The target is a PerC family transcriptional regulator.

Target sequence (its residues carry no prefix): MTDFEKEVALAKRLERSYLWRRAARQWLAVIDIVPDAQERLRDALIARREQCISYGNCFCGEYGGISEARIIEQ

Starting antibody Fv (heavy chain H:, light chain L:, each numbered sequentially): VH: EVQLVQSGAEVKKPGASVKVSCKASGYTFTLDAIHWVRQAPGQGLEWIGGIIDGVDDTFYRRKFQGRVTMTADTSTSTVYMELSSLRSEDTAVYYCARDEDPFSGFDYWGQGTLVTVSS VL: DVQVTQSPSSLSASVGDRVTITCRSSESLGKSFMPSMLSWYLHKPGKAPQLLIYEASKRASGVPDRFSGSGSGTDFTLTISSLQPEDFATYYCQQRRSYPFTFGQGTKVEIK

Every structure and outcome here is a computer prediction, with no binding measured.

## Round 1

What does H:F29R + H:E100D + H:F103L + L:M34V do to the starting design? H:F103 rests against the target's W20, Q51, C52 and Y55, and H:E100 has a backbone hydrogen bond with R48. L:M34 touches C58, while H:F29 grazes L41.

Result: Predicted affinity falls. The antibody shifts, H:D100 bonds to K12 instead, and H:L103 trades C52 for R48. L:V34 adds S54 and Y55, but these gains apparently cannot offset the rearrangement.

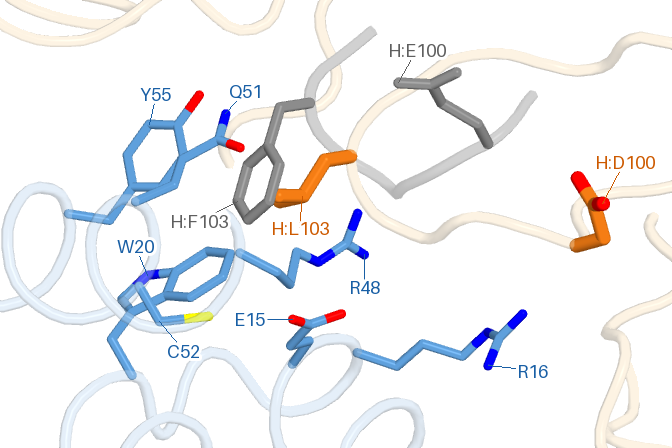
H:F103L and H:E100D near W20, R48 and Y55, with old side chains gray, new ones orange and target residues blue. Here and below, any dashes link polar atoms that lie close in one sampled model; some don't hold up in repeat predictions, and the text doesn't count them.

## Round 2

H:L31 lies against V8 and has a backbone hydrogen bond with K12, H:D99 forms a salt bridge with R16, and H:E100 bonds to R48. How does H:L31G + H:D99E + H:E100D fare?

Result: It is strongly disfavored by the calculation, which finds no reliable binding arrangement. Glycine removes a hydrophobic side chain, and the longer acid at H:99 may misalign the salt bridge.

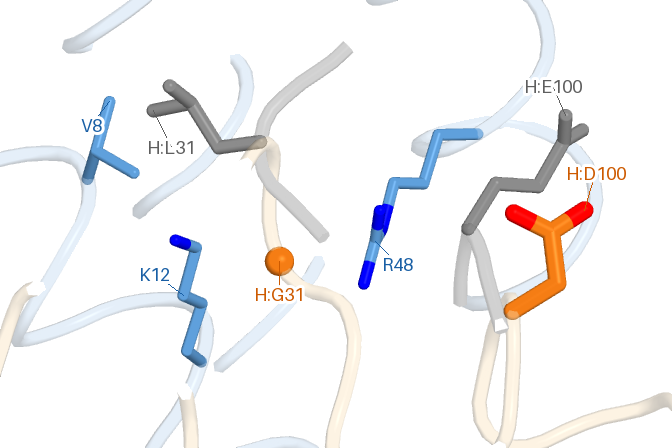
H:L31G and H:E100D with the target's V8, K12 and R48.

## Round 3

What about H:D101L + H:F103Y + L:S98D + L:Y99H? H:D101 and L:S98 only brush the target. H:F103 occupies the patch around W20, and L:Y99 hydrogen-bonds to the R16 backbone while touching Y18 and I72.

Result: The modelled interaction gets much weaker, and the placement becomes uncertain. Altering two aromatic contacts together may be responsible, since histidine has less reach than tyrosine and a new hydroxyl at H:103 needs room.

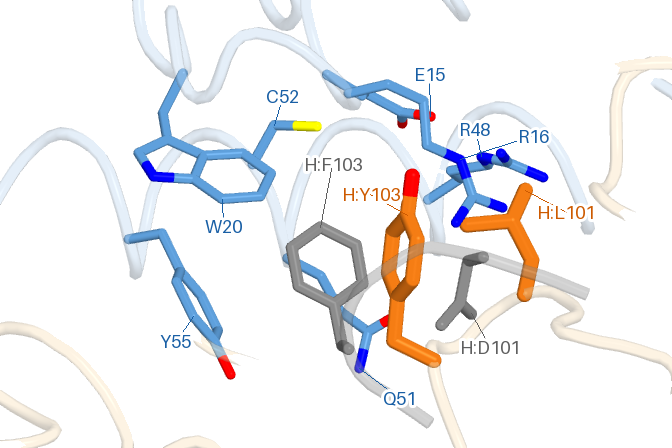
H:F103Y and H:D101L overlaid on the earlier pose, near R16, W20 and R48.

## Round 4

H:T30 has no lasting contact, H:V55 sits against A9, and H:F59 meets I72. Which way does H:T30Q + H:V55F + H:F59Y move the prediction?

Result: The variant underperforms in silico. H:Q30 gains a backbone hydrogen bond with K12, but H:F55 moves to M1 and H:Y59 to R16. Phenylalanine may be too bulky for valine's place beside A9.

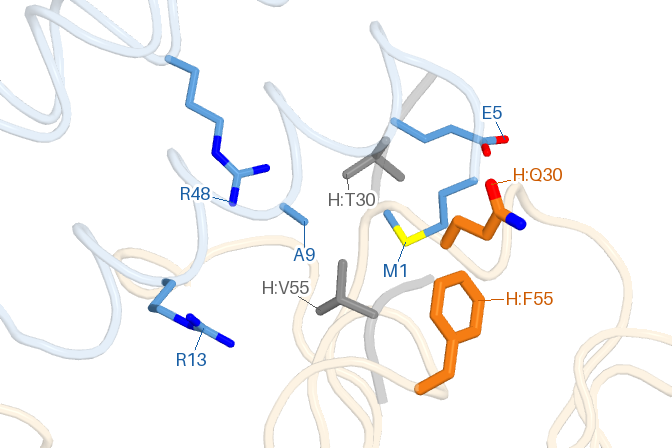
H:V55F and H:T30Q with the target's M1, E5, A9 and R13.

## Round 5

What follows from H:L31I + H:I52L + H:E100D + L:P35H? H:L31 contacts V8 and K12, H:I52 lies along K12 and R16, H:E100 bonds to R48, and L:P35 rests on Y55 and C58.

Result: Predicted affinity rises, and all four edits pass into the current lead. L:H35 keeps proline's partners and adds a hydrogen bond to S54, while nearby L:M37 reaches F59. H:L52 and H:D100 preserve the earlier contacts, and H:I31 now just leans on K12. Histidine, a ring that can both pack and hydrogen-bond, is a plausible contributor, though its effect is not isolated.

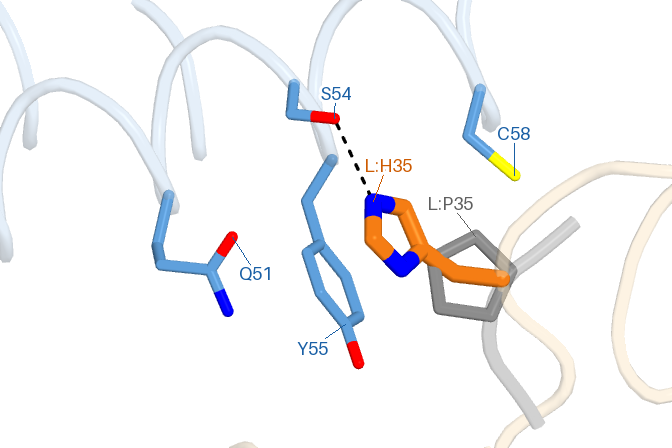
L:P35H beside the target's Q51, S54, Y55 and C58.

## Round 6

In the current lead, H:D100 bonds to R48 and L:G30 skims F59. L:R96 has a backbone hydrogen bond with Y18 but sits near R16, another positive charge. What does H:D100W + L:G30V + L:R96D bring?

Result: The set is predicted to be highly deleterious, with no dependable pose. Any relief of repulsion near R16 seems outweighed, perhaps because tryptophan crowds its loop or valine restricts a backbone that needs glycine's freedom.

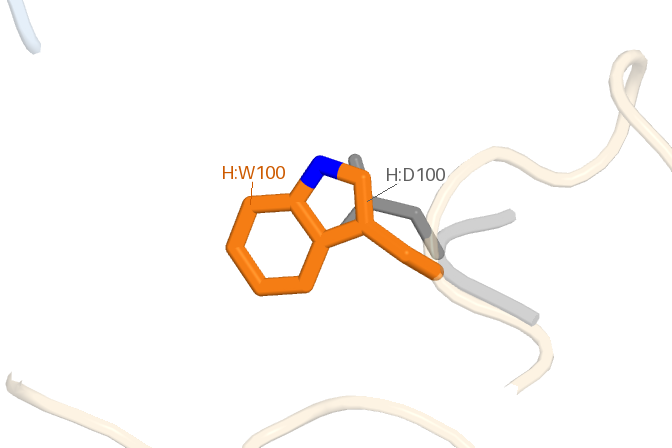
H:D100W superimposed on the earlier pose, with no target residue close enough to draw.

## Round 7

How does the current lead respond to H:D57E + H:D101G + L:S28T + L:S98G? H:D57 forms a salt bridge with R13, whereas the other three make little or no contact.

Result: The modelled interaction gets weaker. H:E57 keeps the bridge and adds packing against R13, and H:D32 gains a bridge to K12. However, H:L52 loses K12, H:V55 loses A9 and H:P102 loses R16. The two glycines may loosen their loops, but the contacts offer no clear explanation.

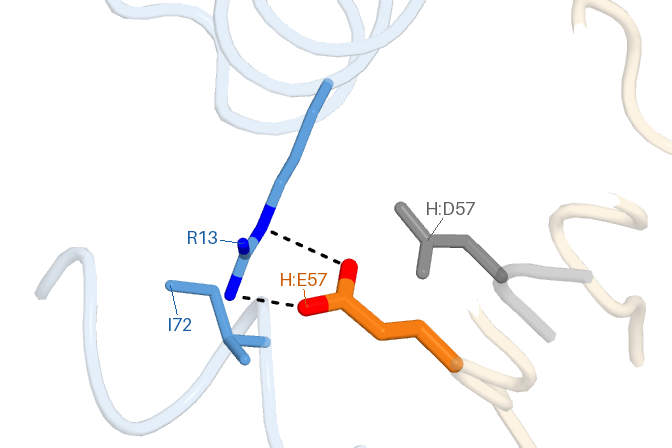
H:D57E with the target's R13 and I72.

## Round 8

H:F103 fills the W20 patch, L:R97 touches F59 and pairs with E62, and L:Y99 contacts R16, Y18 and A69 through I71. What happens with H:F103Y + L:R97H + L:Y99R?

Result: Predicted affinity falls sharply. The pose moves, and although H:Y103 retains most of its patch, L:H97 only grazes Y18 and L:R99 hardly reaches R16. Losing the light chain's salt bridge and aromatic packing probably costs more than new heavy-chain bridges to K12 return.

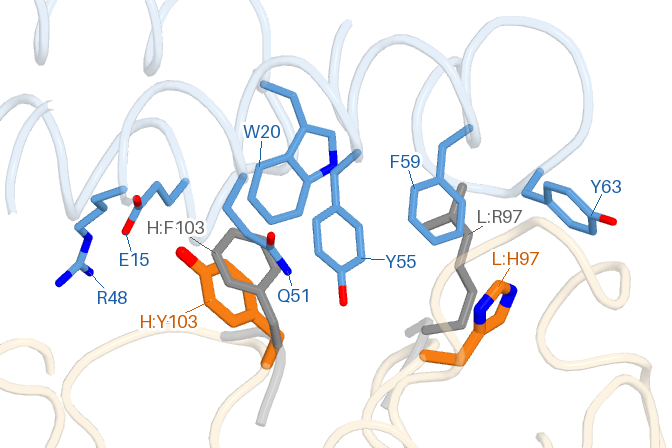
H:F103Y and L:R97H among the target's W20, Q51, Y55 and F59.

## Round 9

Where does H:D32E + H:P102A + H:F103N take the design? H:D32 brushes K12, H:P102 nestles against E15, R16 and W20, and H:F103 covers W20, Q51, C52 and Y55.

Result: It underperforms badly in silico, and the complex cannot be modelled with confidence. Shrinking two adjacent residues likely strips packing from W20, and replacing proline may also relax the loop's shape.

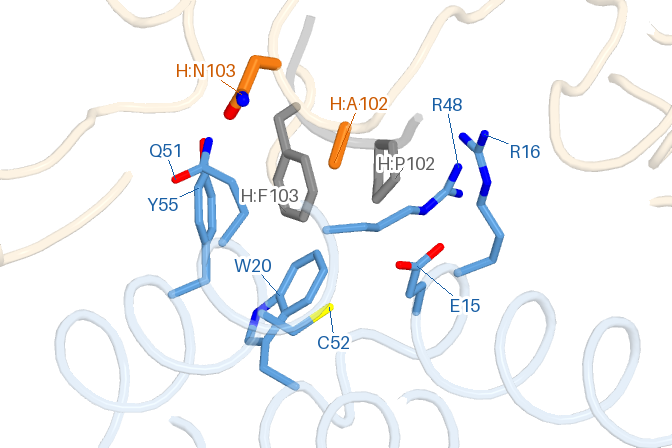
H:P102A and H:F103N placed on the earlier pose, beside E15, R16, W20 and Y55.

## Round 10

H:L52 touches K12 and R16, L:M34 meets C58, L:H35 engages S54, Y55 and C58, and L:R96 bonds to Y18. What is the effect of H:L52I + L:M34I + L:H35P + L:R96Q?

Result: The calculation heavily disfavors it and gives no trustworthy contacts. Two edits from round 5 are undone here. Proline cannot supply histidine's hydrogen bond to S54, which may account for part of the loss.

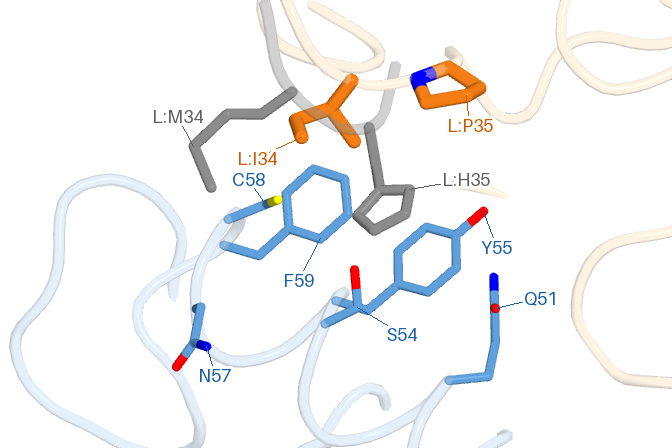
L:H35P and L:M34I near the target's S54, Y55, C58 and F59.

## Round 11

Does H:I31V + H:D100G + L:Y99F help or hurt? H:I31 leans on K12, H:D100 bonds to R48, and L:Y99 hydrogen-bonds to the R16 backbone while lying against Y18.

Result: Predicted affinity drops steeply, leaving the binding geometry unresolved. Phenylalanine keeps the ring but lacks tyrosine's hydroxyl, so a lost bond to R16 is one possible cause. Added flexibility at H:100 is another.

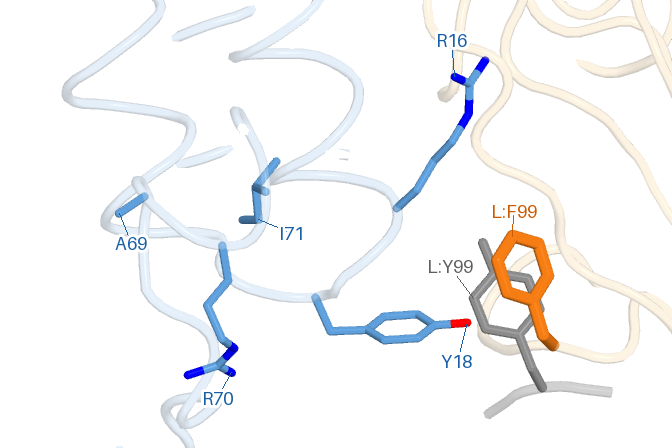
L:Y99F with the target's R16, Y18, A69, R70 and I71.

## Round 12

H:L52 contacts K12 and R16, H:V55 touches A9, L:K31 skims C58, and L:H35 bonds to S54. How does H:L52I + H:V55D + L:K31N + L:H35P compare with the current lead?

Result: The modelled interaction is far weaker, with no convincing placement. The two reversions from round 10 recur, hinting that at least one matters. Aspartate may also be a poor neighbor for the methyl group of A9.

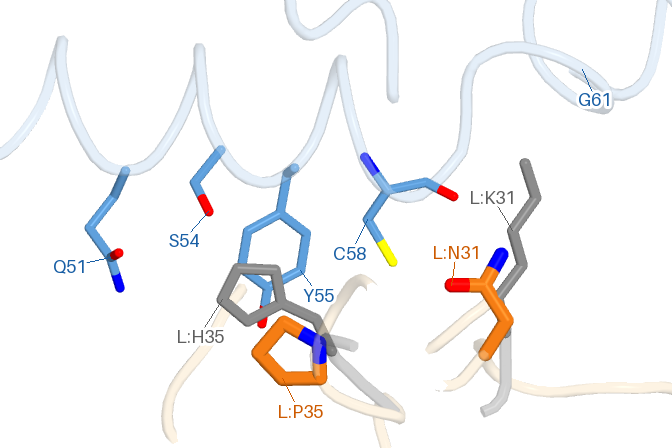
L:H35P and L:K31N overlaid on the earlier pose, near S54, Y55 and C58.

## Round 13

What should we expect from L:G30V + L:R96Q + L:Y99A? L:G30 lightly touches F59, L:R96 bonds to Y18, and L:Y99 spans R16, Y18 and A69 through I71.

Result: These edits are predicted to be severely deleterious, and no reliable pose emerges. Alanine removes both ring and hydroxyl, making it a natural suspect, though the other two edits have also appeared only in losing variants.

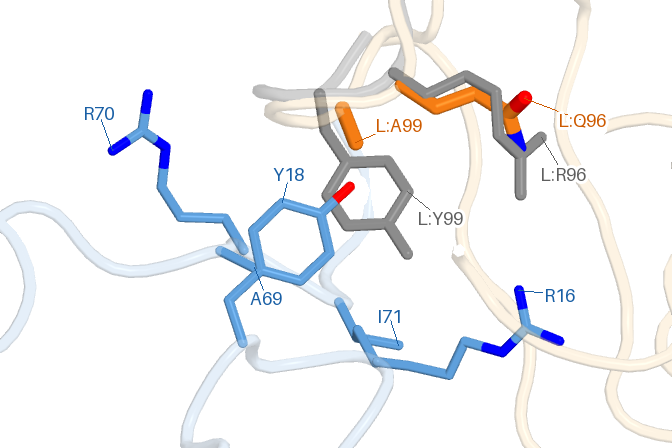
L:Y99A and L:R96Q set onto the earlier pose, beside R16, Y18 and I71.

## Round 14

H:D57 pairs with R13, H:D101 brushes R16 and R48, and L:H35 engages S54, Y55 and C58. What comes of H:D57E + H:D101S + L:H35K?

Result: The variant is disfavored by the calculation. H:E57 holds its salt bridge and H:S101 grazes R48. L:K35 keeps Y55 and C58 but loses S54, and L:M34 lets go of C58. A flexible lysine may fit this helix surface less well than a compact polar ring.

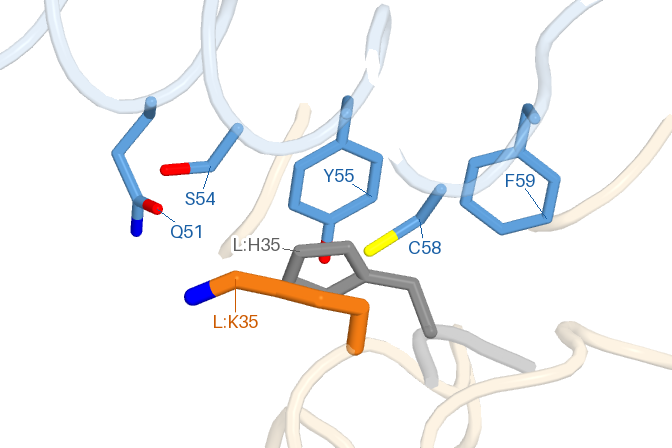
L:H35K against the target's S54, Y55, C58 and F59.

## Round 15

How does H:D32Y + H:T58I + H:F103R turn out? H:D32 and H:T58 make glancing contact with K12 and E73 respectively, while H:F103 sits against W20, Q51, C52 and Y55.

Result: Predicted affinity rises greatly, and all three edits join the current lead. H:R103 still packs against W20, Q51 and Y55, and adds a salt bridge to E15 and a hydrogen bond to Q51, despite the nearby positive R48. H:Y32 and H:I58 remain peripheral. Elsewhere, H:T28 and H:T30 pick up E5, while H:D57 loses its bridge to R13. Arginine probably suits this site because its long side chain packs while its tip reaches polar partners, although credit cannot be divided among the edits.

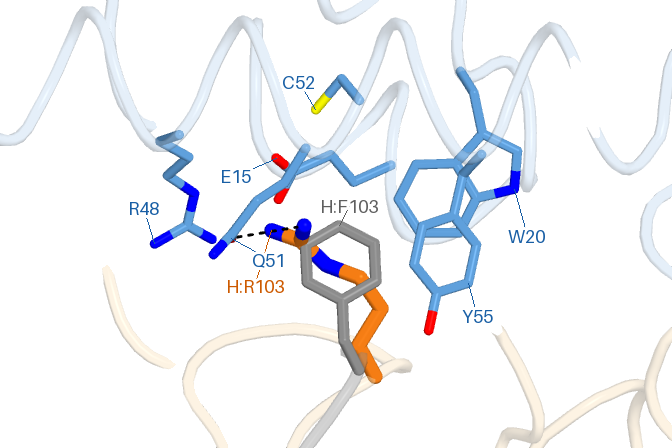
H:F103R among the target's E15, W20, R48, Q51 and Y55.

## Round 16

H:V55 now lies against A9, L10 and R13. H:F59 skims R70 and I71, and L:K31 skims C58 and E62. What does H:V55L + H:F59I + L:K31I do?

Result: It falls far short of the current lead in silico, with an uncertain pose. As in round 4, a larger residue at H:55 may fit the helix poorly, but both rounds also change H:F59.

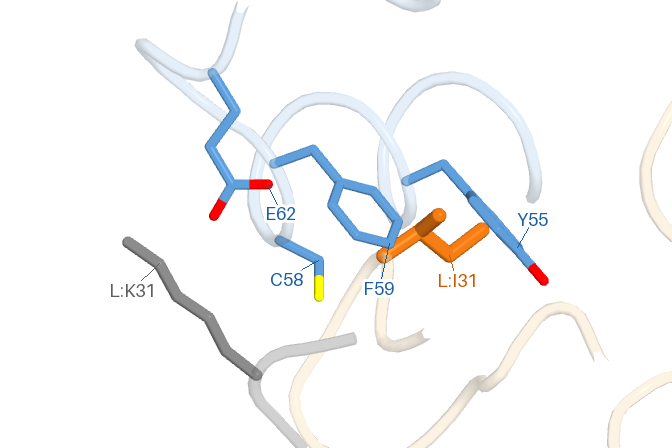
L:K31I superimposed on the earlier pose, near C58, F59 and E62.

## Round 17

What is the verdict on H:D101E + L:H35W + L:R96L? H:D101 now bridges to R48 while close to the negative E15. L:H35 contacts S54, Y55, C58 and F59, and L:R96 bonds to Y18.

Result: The modelled interaction weakens greatly, and its contacts cannot be assigned reliably. Tryptophan may overfill histidine's site, and a longer acid at H:101 could upset the balance of charges around E15 and R48.

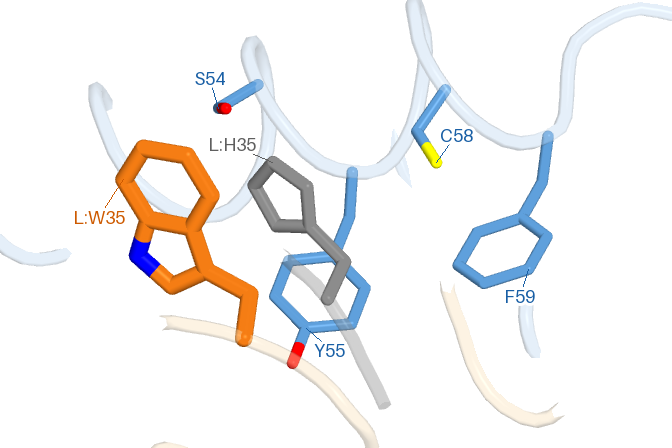
L:H35W placed on the earlier pose, beside S54, Y55, C58 and F59.

## What the predictions favor

The best design comes from round 15, with predicted affinity far above the start and a confidently modelled interface. It carries H:L31I + H:D32Y + H:I52L + H:T58I + H:E100D + H:F103R + L:P35H.

Final sequence: VH: EVQLVQSGAEVKKPGASVKVSCKASGYTFTIYAIHWVRQAPGQGLEWIGGILDGVDDIFYRRKFQGRVTMTADTSTSTVYMELSSLRSEDTAVYYCARDDDPRSGFDYWGQGTLVTVSS VL: DVQVTQSPSSLSASVGDRVTITCRSSESLGKSFMHSMLSWYLHKPGKAPQLLIYEASKRASGVPDRFSGSGSGTDFTLTISSLQPEDFATYYCQQRRSYPFTFGQGTKVEIK

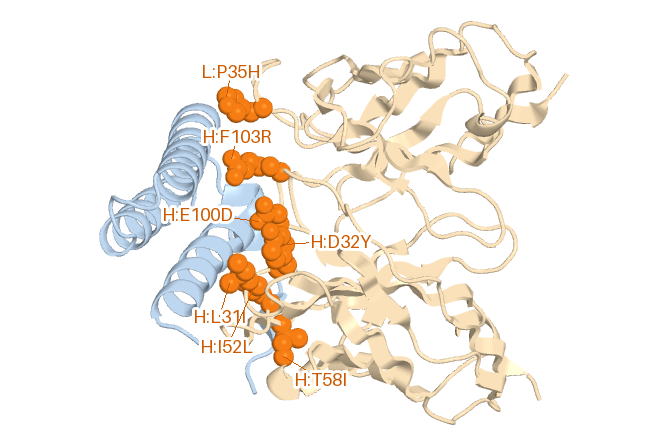
The whole final complex, with the target pale blue, the binder pale orange and side chains that differ from the start as orange spheres.

At the center, the predictions favor a heavy-chain loop that complements the target's charges. Aspartates at H:99, H:100 and H:101 pair with R16, K12 and R48, proline at H:102 packs against E15, R16 and Y18, and arginine at H:103 covers W20 and Y55 while reaching E15. Along the helix from E5 to R13, they favor the modest aliphatic side chains of H:I31, H:L52 and H:V55.

On the light chain, the favored arrangement has histidine at L:35 bonding to S54, L:M37 among the target's aromatic rings, and L:E55 bonding to Y55. L:R96 contacts Y18, L:R97 pairs with E62, and tyrosine at L:99 bonds to the R16 backbone.

Because the edits always come in groups, individual preferences remain inferences. With that limit, the predictions argue against replacing L:Y99, L:R96 or L:H35, enlarging H:V55 or making it acidic, introducing glycine into the contact loops, and putting leucine, tyrosine or asparagine at H:103.